User: The target is a bacterial protein containing a VRR-NUC domain, and the binder is a 91-residue minibinder.

Target sequence: MAKQERLTEERVQINIVDYLKLQYPSALYTATMGGQFQRHYSQRLKAKRTGYLKGVSDLLIFEPNETYYGLFIELKKDKKSYPTKEQKIFIENALKRGYYAICCKGFDHCREIIDKYFNNEL

Starting binder: SNIQYMGPYSNEDEDGNEVVSSIARMPESYVADLEARLRAVFGEALSIRKLRGGNVIVSVLLAPDQPVEDLERRLDDAARAALAAIDRKYQ

The predicted pose of the binder on its target:
């Protein structure tokens, strides 16, 4: 039986990208594909040697606002999910360098943060 | 057309209830018409929330034993039909 997908992290991220296309169609952003292709030791070594940073946020938005150079989002499907230690470290390091970086939990939280970012309310 | 649309998607409302939602971007003057049309289909299960920038989130409560995919299809069909009718009415 196929699992119900209404609250998976992947589904939430798809919906957030749809929202970016709807409301901020000219924004420059990318997802990261981090650990998806790092199941084997050789793949993990290659990723590290080519500059992959463990803990990088799921969505990187390279649109500056009045305060920050960009918006980096670690996305979790709901309030019961938490960032890893490496994900928290990435967020802290990004904040120190003038990016806004945050862990968003669920579609509506993430949407609200994006709207606030683009309206200089963070 | 002055109307853009995305969805449907699964969500939670402010009280933590499971809902299915869509978002329409449209002139504020159309919102009452959209609400009326969707209220006719979904009754008390419908809620509407206005966001800045002309976005309106429409949400429908998911009943405990209702398949989410069925509600997604129903909301998507109803919303697209309502928006098409509104687009024709005002253009």
């Amino acid at each position: 039986m196929a699992k119900q997908e209404r609250l998976t992290e992947e589904r939430v991220q798809i919906n957030i990208v749809d929202y970016l296309k709807l409301q901020y169609p000219s924004a420059l952003y990318t997802a990261t594909m981090g650990g998806q292709f790092q199941r084997h030791y050789s793949q993990r070594l290659k990723a590290k040697r080519t500059g992959y940073l463990k803990g990088v946020s799921d969505l990187l938005i390279f649109e500056p606002n009045e305060t920050y150079y960009g918006l980096f989002i670690e996305l979790k499907k709901d309030k019961k999910s938490y960032p890893t230690k490496e994900q928290k470290i990435f967020i802290e390091n990004a904040l120190k360098r003038g990016y806004y970086a945050i862990c968003c939990k669920g579609f509506d939280h993430c949407r609200e943060i994006i709207d606030k970012y683009f309206n200089n309310e963070l | 057309s002055n109307i853009q649309y995305m969805g449907p998607y699964s969500n939670e409302d402010e009280d933590g209830n499971e809902v299915v939602s869509s978002i329409a971007r449209m002139p504020e003057s159309y919102v009452a018409d959209l609400e009326a049309r969707l209220r006719a289909v979904f009754g008390e299960a419908l809620s509407i929330r206005k966001l800045r920038g002309g976005n309106v989130i429409v949400s429908v409560l998911l009943a405990p034993d209702q398949p989410v995919e069925d509600l997604e299809r129903r909301l998507d069909d109803a919303a697209r039909a309502a928006l098409a009718a509104i687009d024709r009415k005002y253009q």

What is the site like?

Advisor: It is mostly helical. The binder's strands lie against target Y19, L22 and F107, with polar N15 and Q23 and charged R6, D108 and R111 around them. All structures and binding effects here, however plausible, are computed rather than measured.

User: Each mutant alters the baseline, the best binder so far. Is I to V at position 23 likely to harm binding?

Advisor: Yes, likely harmful. Binder I23, on strand 3, rests against target Y19, L22 and F107. Valine, one carbon smaller, reaches only L22, probably leaving this hydrophobic patch underfilled.

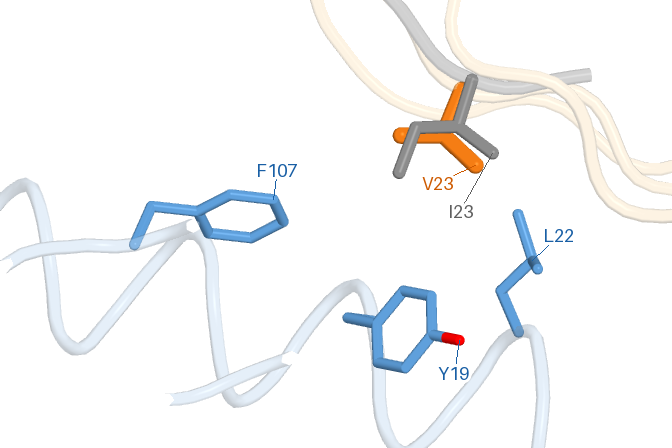
I to V at position 23 near target Y19, L22 and F107, with the old side chain gray, the new orange and target residues blue. These views use one predicted model apiece and draw its polar contacts as dashes; the text follows the consensus of the predictions, so the two can differ.

User: After L to H at position 51 and I to V at 57, is binding more or less avid?

Advisor: Less avid, it seems. Histidine adds a hydrogen bond to target R111, but valine loses isoleucine's faint contact with target D108 and R111. Binder R49 also loses its salt bridge to D108. Neither change can be blamed separately.

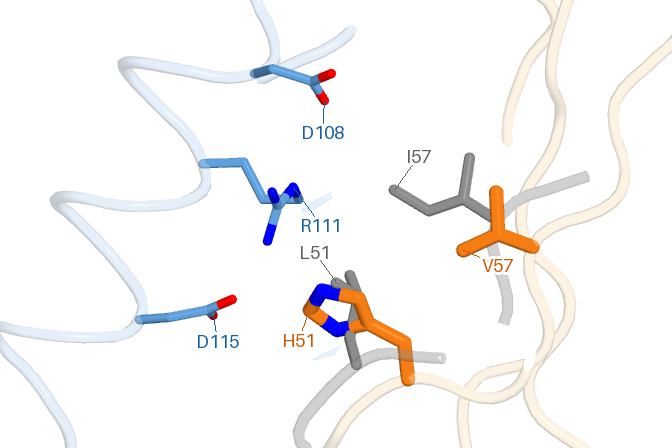
L to H at position 51 and I to V at 57, near target D108, R111 and D115.

User: Is I to M at position 23 a gain, a loss or neutral?

Advisor: A predicted loss, with no reliable placement of the binder. Methionine is hydrophobic too, but flexible and unbranched, so isoleucine's shape may matter as well as its size.

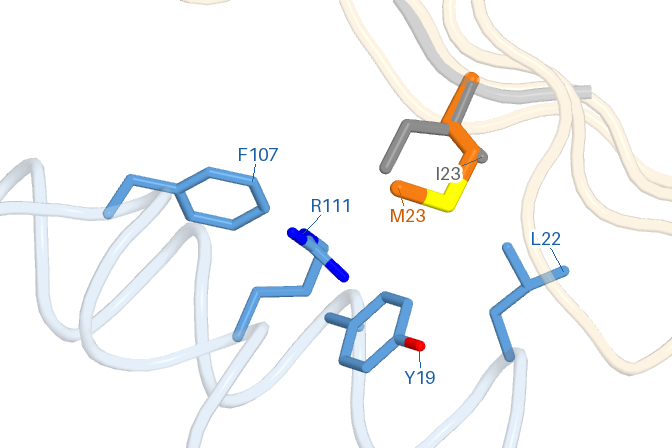
I to M at position 23, near target Y19, L22 and F107.

User: Are M to L at position 6, E to R at 12 and E to Q at 18 likely to hurt?

Advisor: Yes, likely very harmful. In the baseline, binder M6 on strand 1 lies against target D18, Y19 and L22, binder E12 grazes target L7, and binder E18 pairs with target R6. The mutant's position is too uncertain to show which change matters.

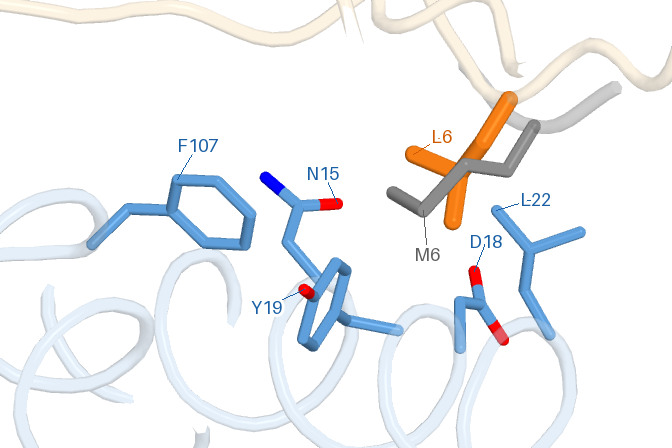
M to L at position 6, near target D18, Y19 and L22.

User: Does L to M at position 51 make binding more or less avid?

Advisor: Less avid, it seems. Leucine, on strand 4, sits against target R111, which methionine only brushes. Binder S10 and R52 also lose contact with target R6 and N119, respectively. The branched side chain may fit more snugly.

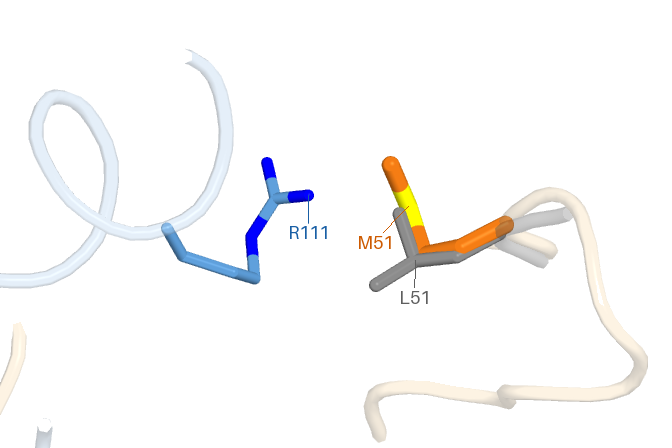
L to M at position 51, near target R111.

User: How would you label R to A at position 25?

Advisor: A predicted loss. The arginine, on strand 3, only skims target L22 and Q23, but alanine makes no lasting contact. Even that light reach may help.

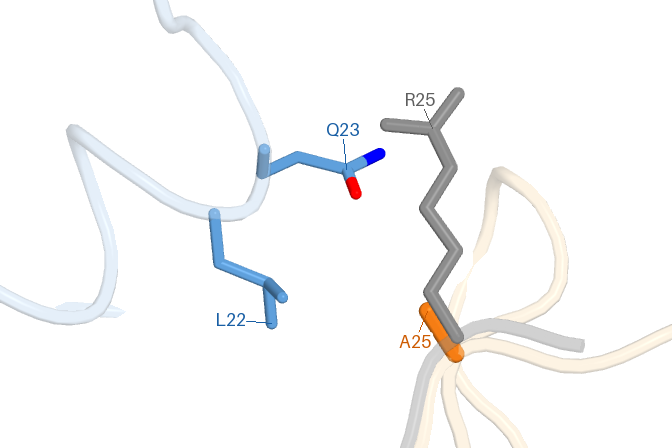
R to A at position 25, near target L22 and Q23.

User: Is E to W at position 18 likely to be harmful?

Advisor: No, likely very beneficial, and this becomes the baseline. Strand 3 trades a salt bridge with target R6 for packing against target Q4 and L7. The broad ring plausibly buries enough surface to outweigh an exposed charge pair.

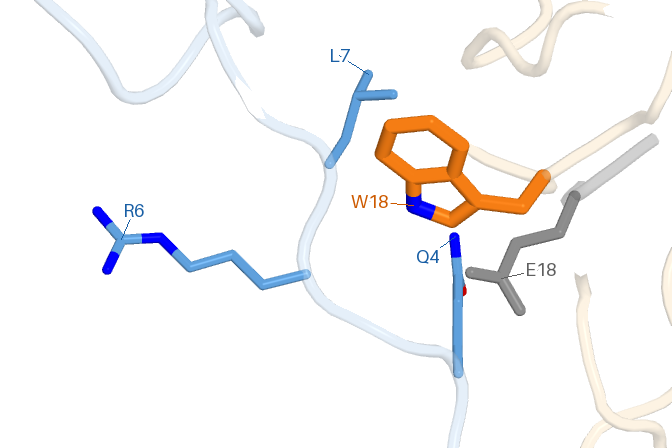
E to W at position 18, near target Q4, R6 and L7.

User: After R to E at position 49, L to Y at 51 and N to A at 55, is binding more or less avid?

Advisor: Far less avid, it seems. Binder R49's salt bridge to target D108, binder L51's packing on target R111 and binder N55's hydrogen bond to target Q23 all go. The binder docks differently, with its new glutamate and tyrosine meeting target K96. Charge reversal near D108 could contribute, but is not tested alone.

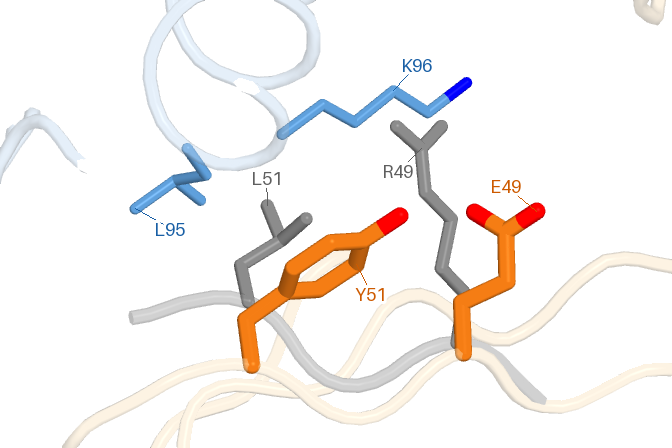
R to E at position 49 and L to Y at 51, near target L95 and K96, with the old binder laid onto the new pose.

User: Gain, loss or neutral: M to N at position 6, Y to R at 9 and G to R at 53?

Advisor: A large predicted loss, with no dependable binding arrangement. Baseline M6 and Y9 both contact target F107, while the binder's loop residue G53 grazes target Q23. Polar replacements probably suit that aromatic surface poorly, though the three effects are inseparable.

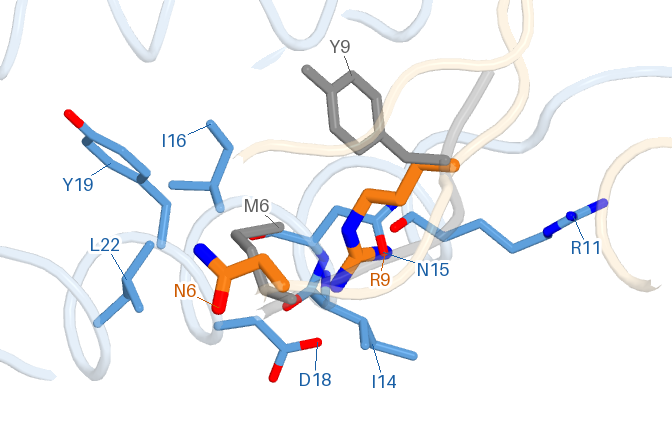
M to N at position 6 and Y to R at 9, laid onto the earlier pose near target N15, Y19 and L22.

User: Is P to S at position 64 likely to hurt?

Advisor: No, likely neutral, so the baseline stays. Neither residue at this loop position keeps contact with the target.

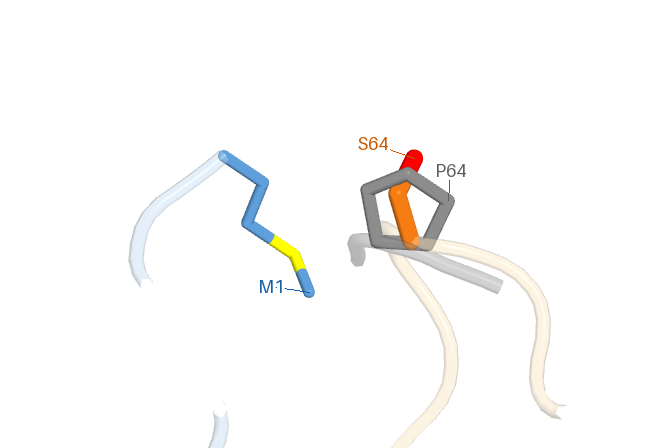
P to S at position 64, with target M1.

User: With N to Q at position 55, is binding more or less avid?

Advisor: Less avid, it seems. Asparagine, on strand 5, hydrogen-bonds to target Q23. The longer glutamine bonds to target Y19 instead and lies against both. These added contacts do not explain the decline.

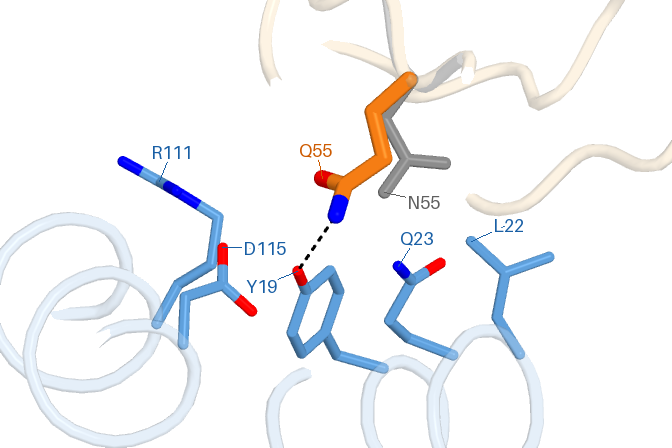
N to Q at position 55, near target Y19 and Q23.

User: What label fits Q to A at position 4?

Advisor: Neutral, as predicted, and it is not kept. Glutamine, on strand 1, leans on target L22, while alanine hardly reaches it, suggesting this contact contributes little.

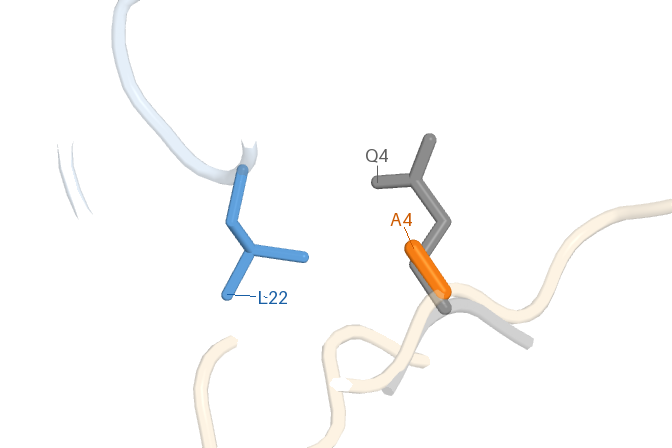
Q to A at position 4, near target L22.

User: Is D to N at position 65 likely to be harmful?

Advisor: No, likely neutral, and the baseline stands. This loop position loses only its charge and a glancing contact with target M1.

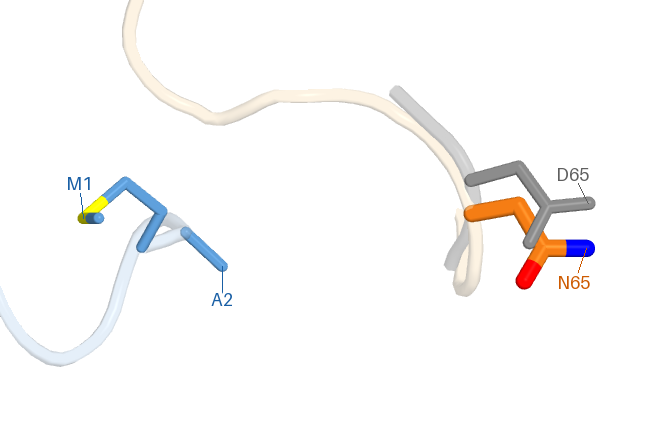
D to N at position 65, near target M1 and A2.

User: After Y to W at position 9, is binding more or less avid?

Advisor: Far less avid, it seems. Both rings, on strand 2, meet target N15 and F107, though binder E72 loses a salt bridge to target R11. Tryptophan's bulk may shift the fit, but the contacts hardly explain so large a drop.

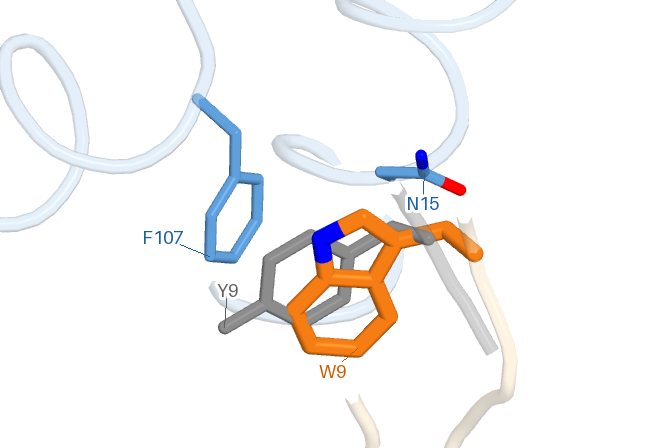
Y to W at position 9, near target N15 and F107.

User: How would you label R to K at position 39 with N to A at 55?

Advisor: A predicted gain, and both enter the baseline. Position 39, on helix 1, stays clear of the target. Alanine gives up the hydrogen bond to target Q23, but binder R52 gains a backbone hydrogen bond there, binder L51 reaches target Y19, and binder R25 settles against target L22. A smaller residue 55 may allow closer seating, though neither change is isolated.

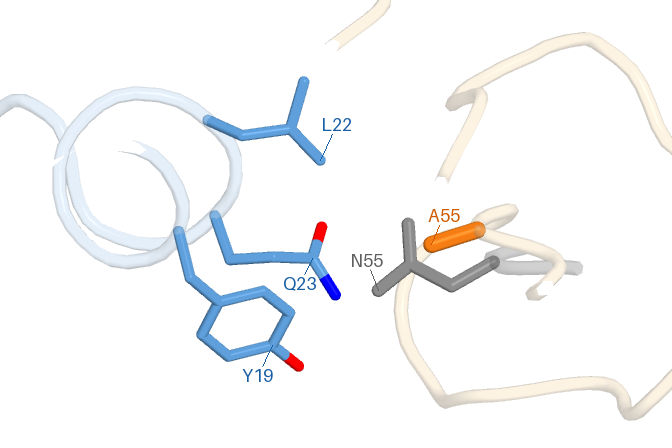
N to A at position 55, near target Y19, L22 and Q23.

User: Are N to D at position 11, W to E at 18 and R to L at 25 likely to hurt?

Advisor: Yes, likely very harmful, and the binder cannot be placed reliably. In the baseline, binder N11 hydrogen-bonds to the backbone of target F107 and D108, and binder R25 to that of target L22. Neither replacement side chain can donate such bonds. The tryptophan against target Q4 and L7 also goes, so all three may contribute.

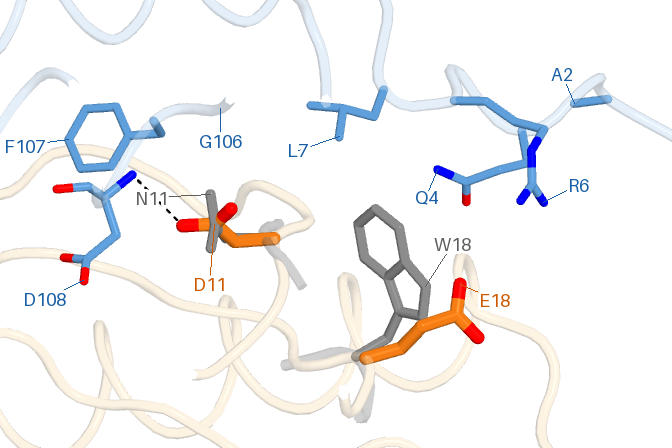
W to E at position 18 and N to D at 11, near target Q4, L7, F107 and D108.

User: After Q to R at position 4, S to D at 10 and R to N at 52, is binding more or less avid?

Advisor: More avid, it seems, and all three join the baseline. Binder R4 lies more fully against target L22. Binder D10, where serine grazed target L7, forms a salt bridge with target R6, as does binder E72. Position 52 keeps its backbone bond to target Q23 but loses target N119 and E121. Charge pairing around R6 may help, though no change earns sole credit.

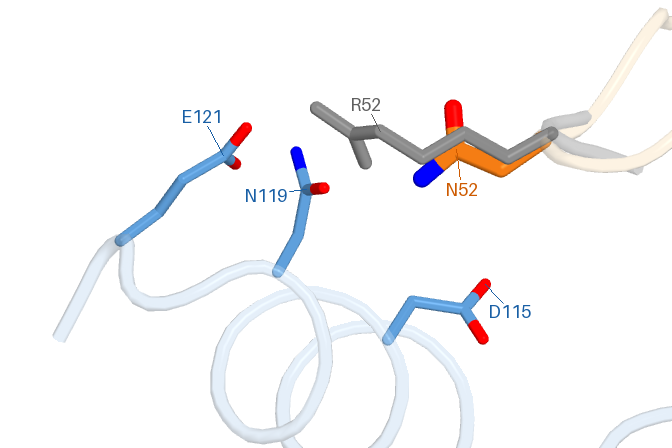
R to N at position 52, near target D115, N119 and E121.

User: Is R to W at position 25 a gain, a loss or neutral?

Advisor: A large predicted loss. Arginine hydrogen-bonds to the backbone of target L22 and Q23. Tryptophan contacts both, plus target Y19, and bonds to Q23, but those backbone bonds go and binder I23 loses target L22. The ring may crowd its neighbor.

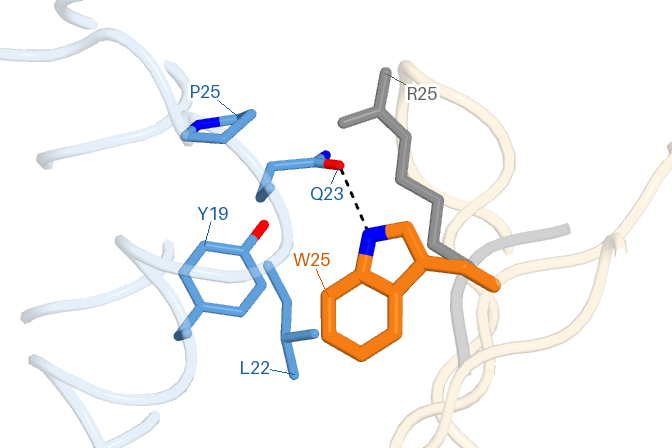
R to W at position 25, near target Y19, L22, Q23 and P25.

User: Is M to E at position 6 likely to be harmful?

Advisor: Yes, likely very harmful, leaving no trustworthy pose. Methionine nestles among target N15, D18, Y19, L22 and F107. Glutamate would bring a negative charge into a largely hydrophobic pocket, beside acidic D18.

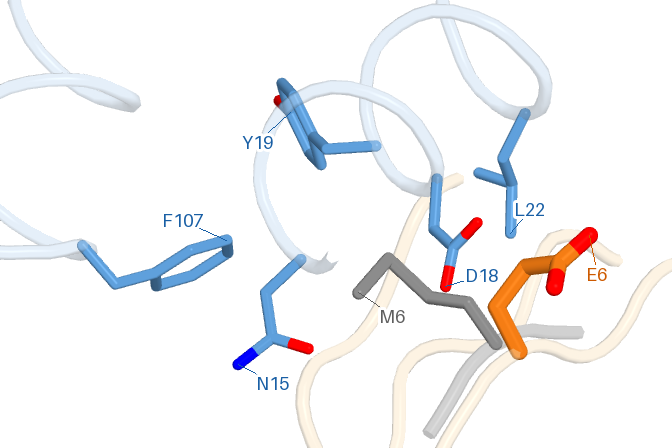
M to E at position 6, near target N15, D18, Y19, L22 and F107.

User: Which design is best overall?

Advisor: The current baseline, with a confidently modelled interface and predicted binding far better than the start. It carries Q to R at position 4, S to D at 10, E to W at 18, R to K at 39, R to N at 52 and N to A at 55.

Final binder: SNIRYMGPYDNEDEDGNWVVSSIARMPESYVADLEARLKAVFGEALSIRKLNGGAVIVSVLLAPDQPVEDLERRLDDAARAALAAIDRKYQ

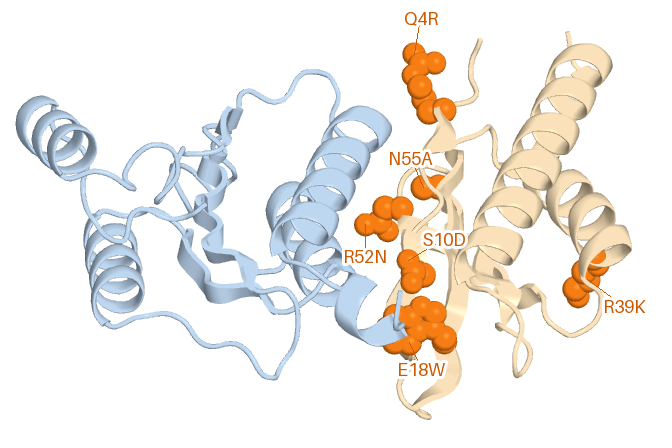
The final complex, with the target pale blue, the binder pale orange and side chains differing from the start as orange spheres.

User: What does this target want from a binder?

Advisor: The predictions favor well-fitted side chains over target Y19, L22 and F107: methionine at binder position 6, tyrosine at 9 and isoleucine at 23. They also favor binder L51 against target R111, binder R25 reaching the backbone of target L22 and Q23, and binder W18 near target Q4, the clearest single gain.

With weaker support, they favor acidic binder residues 10, 69 and 72 around target R6, binder R49 opposite target D108, and a small residue at binder position 55. Binder positions 4, 64 and 65 look tolerant.

They argue against negative charge at binder position 6, valine or methionine at 23, alanine at 25, glutamine at 55, and tryptophan at 9 or 25, where extra bulk brings large predicted losses.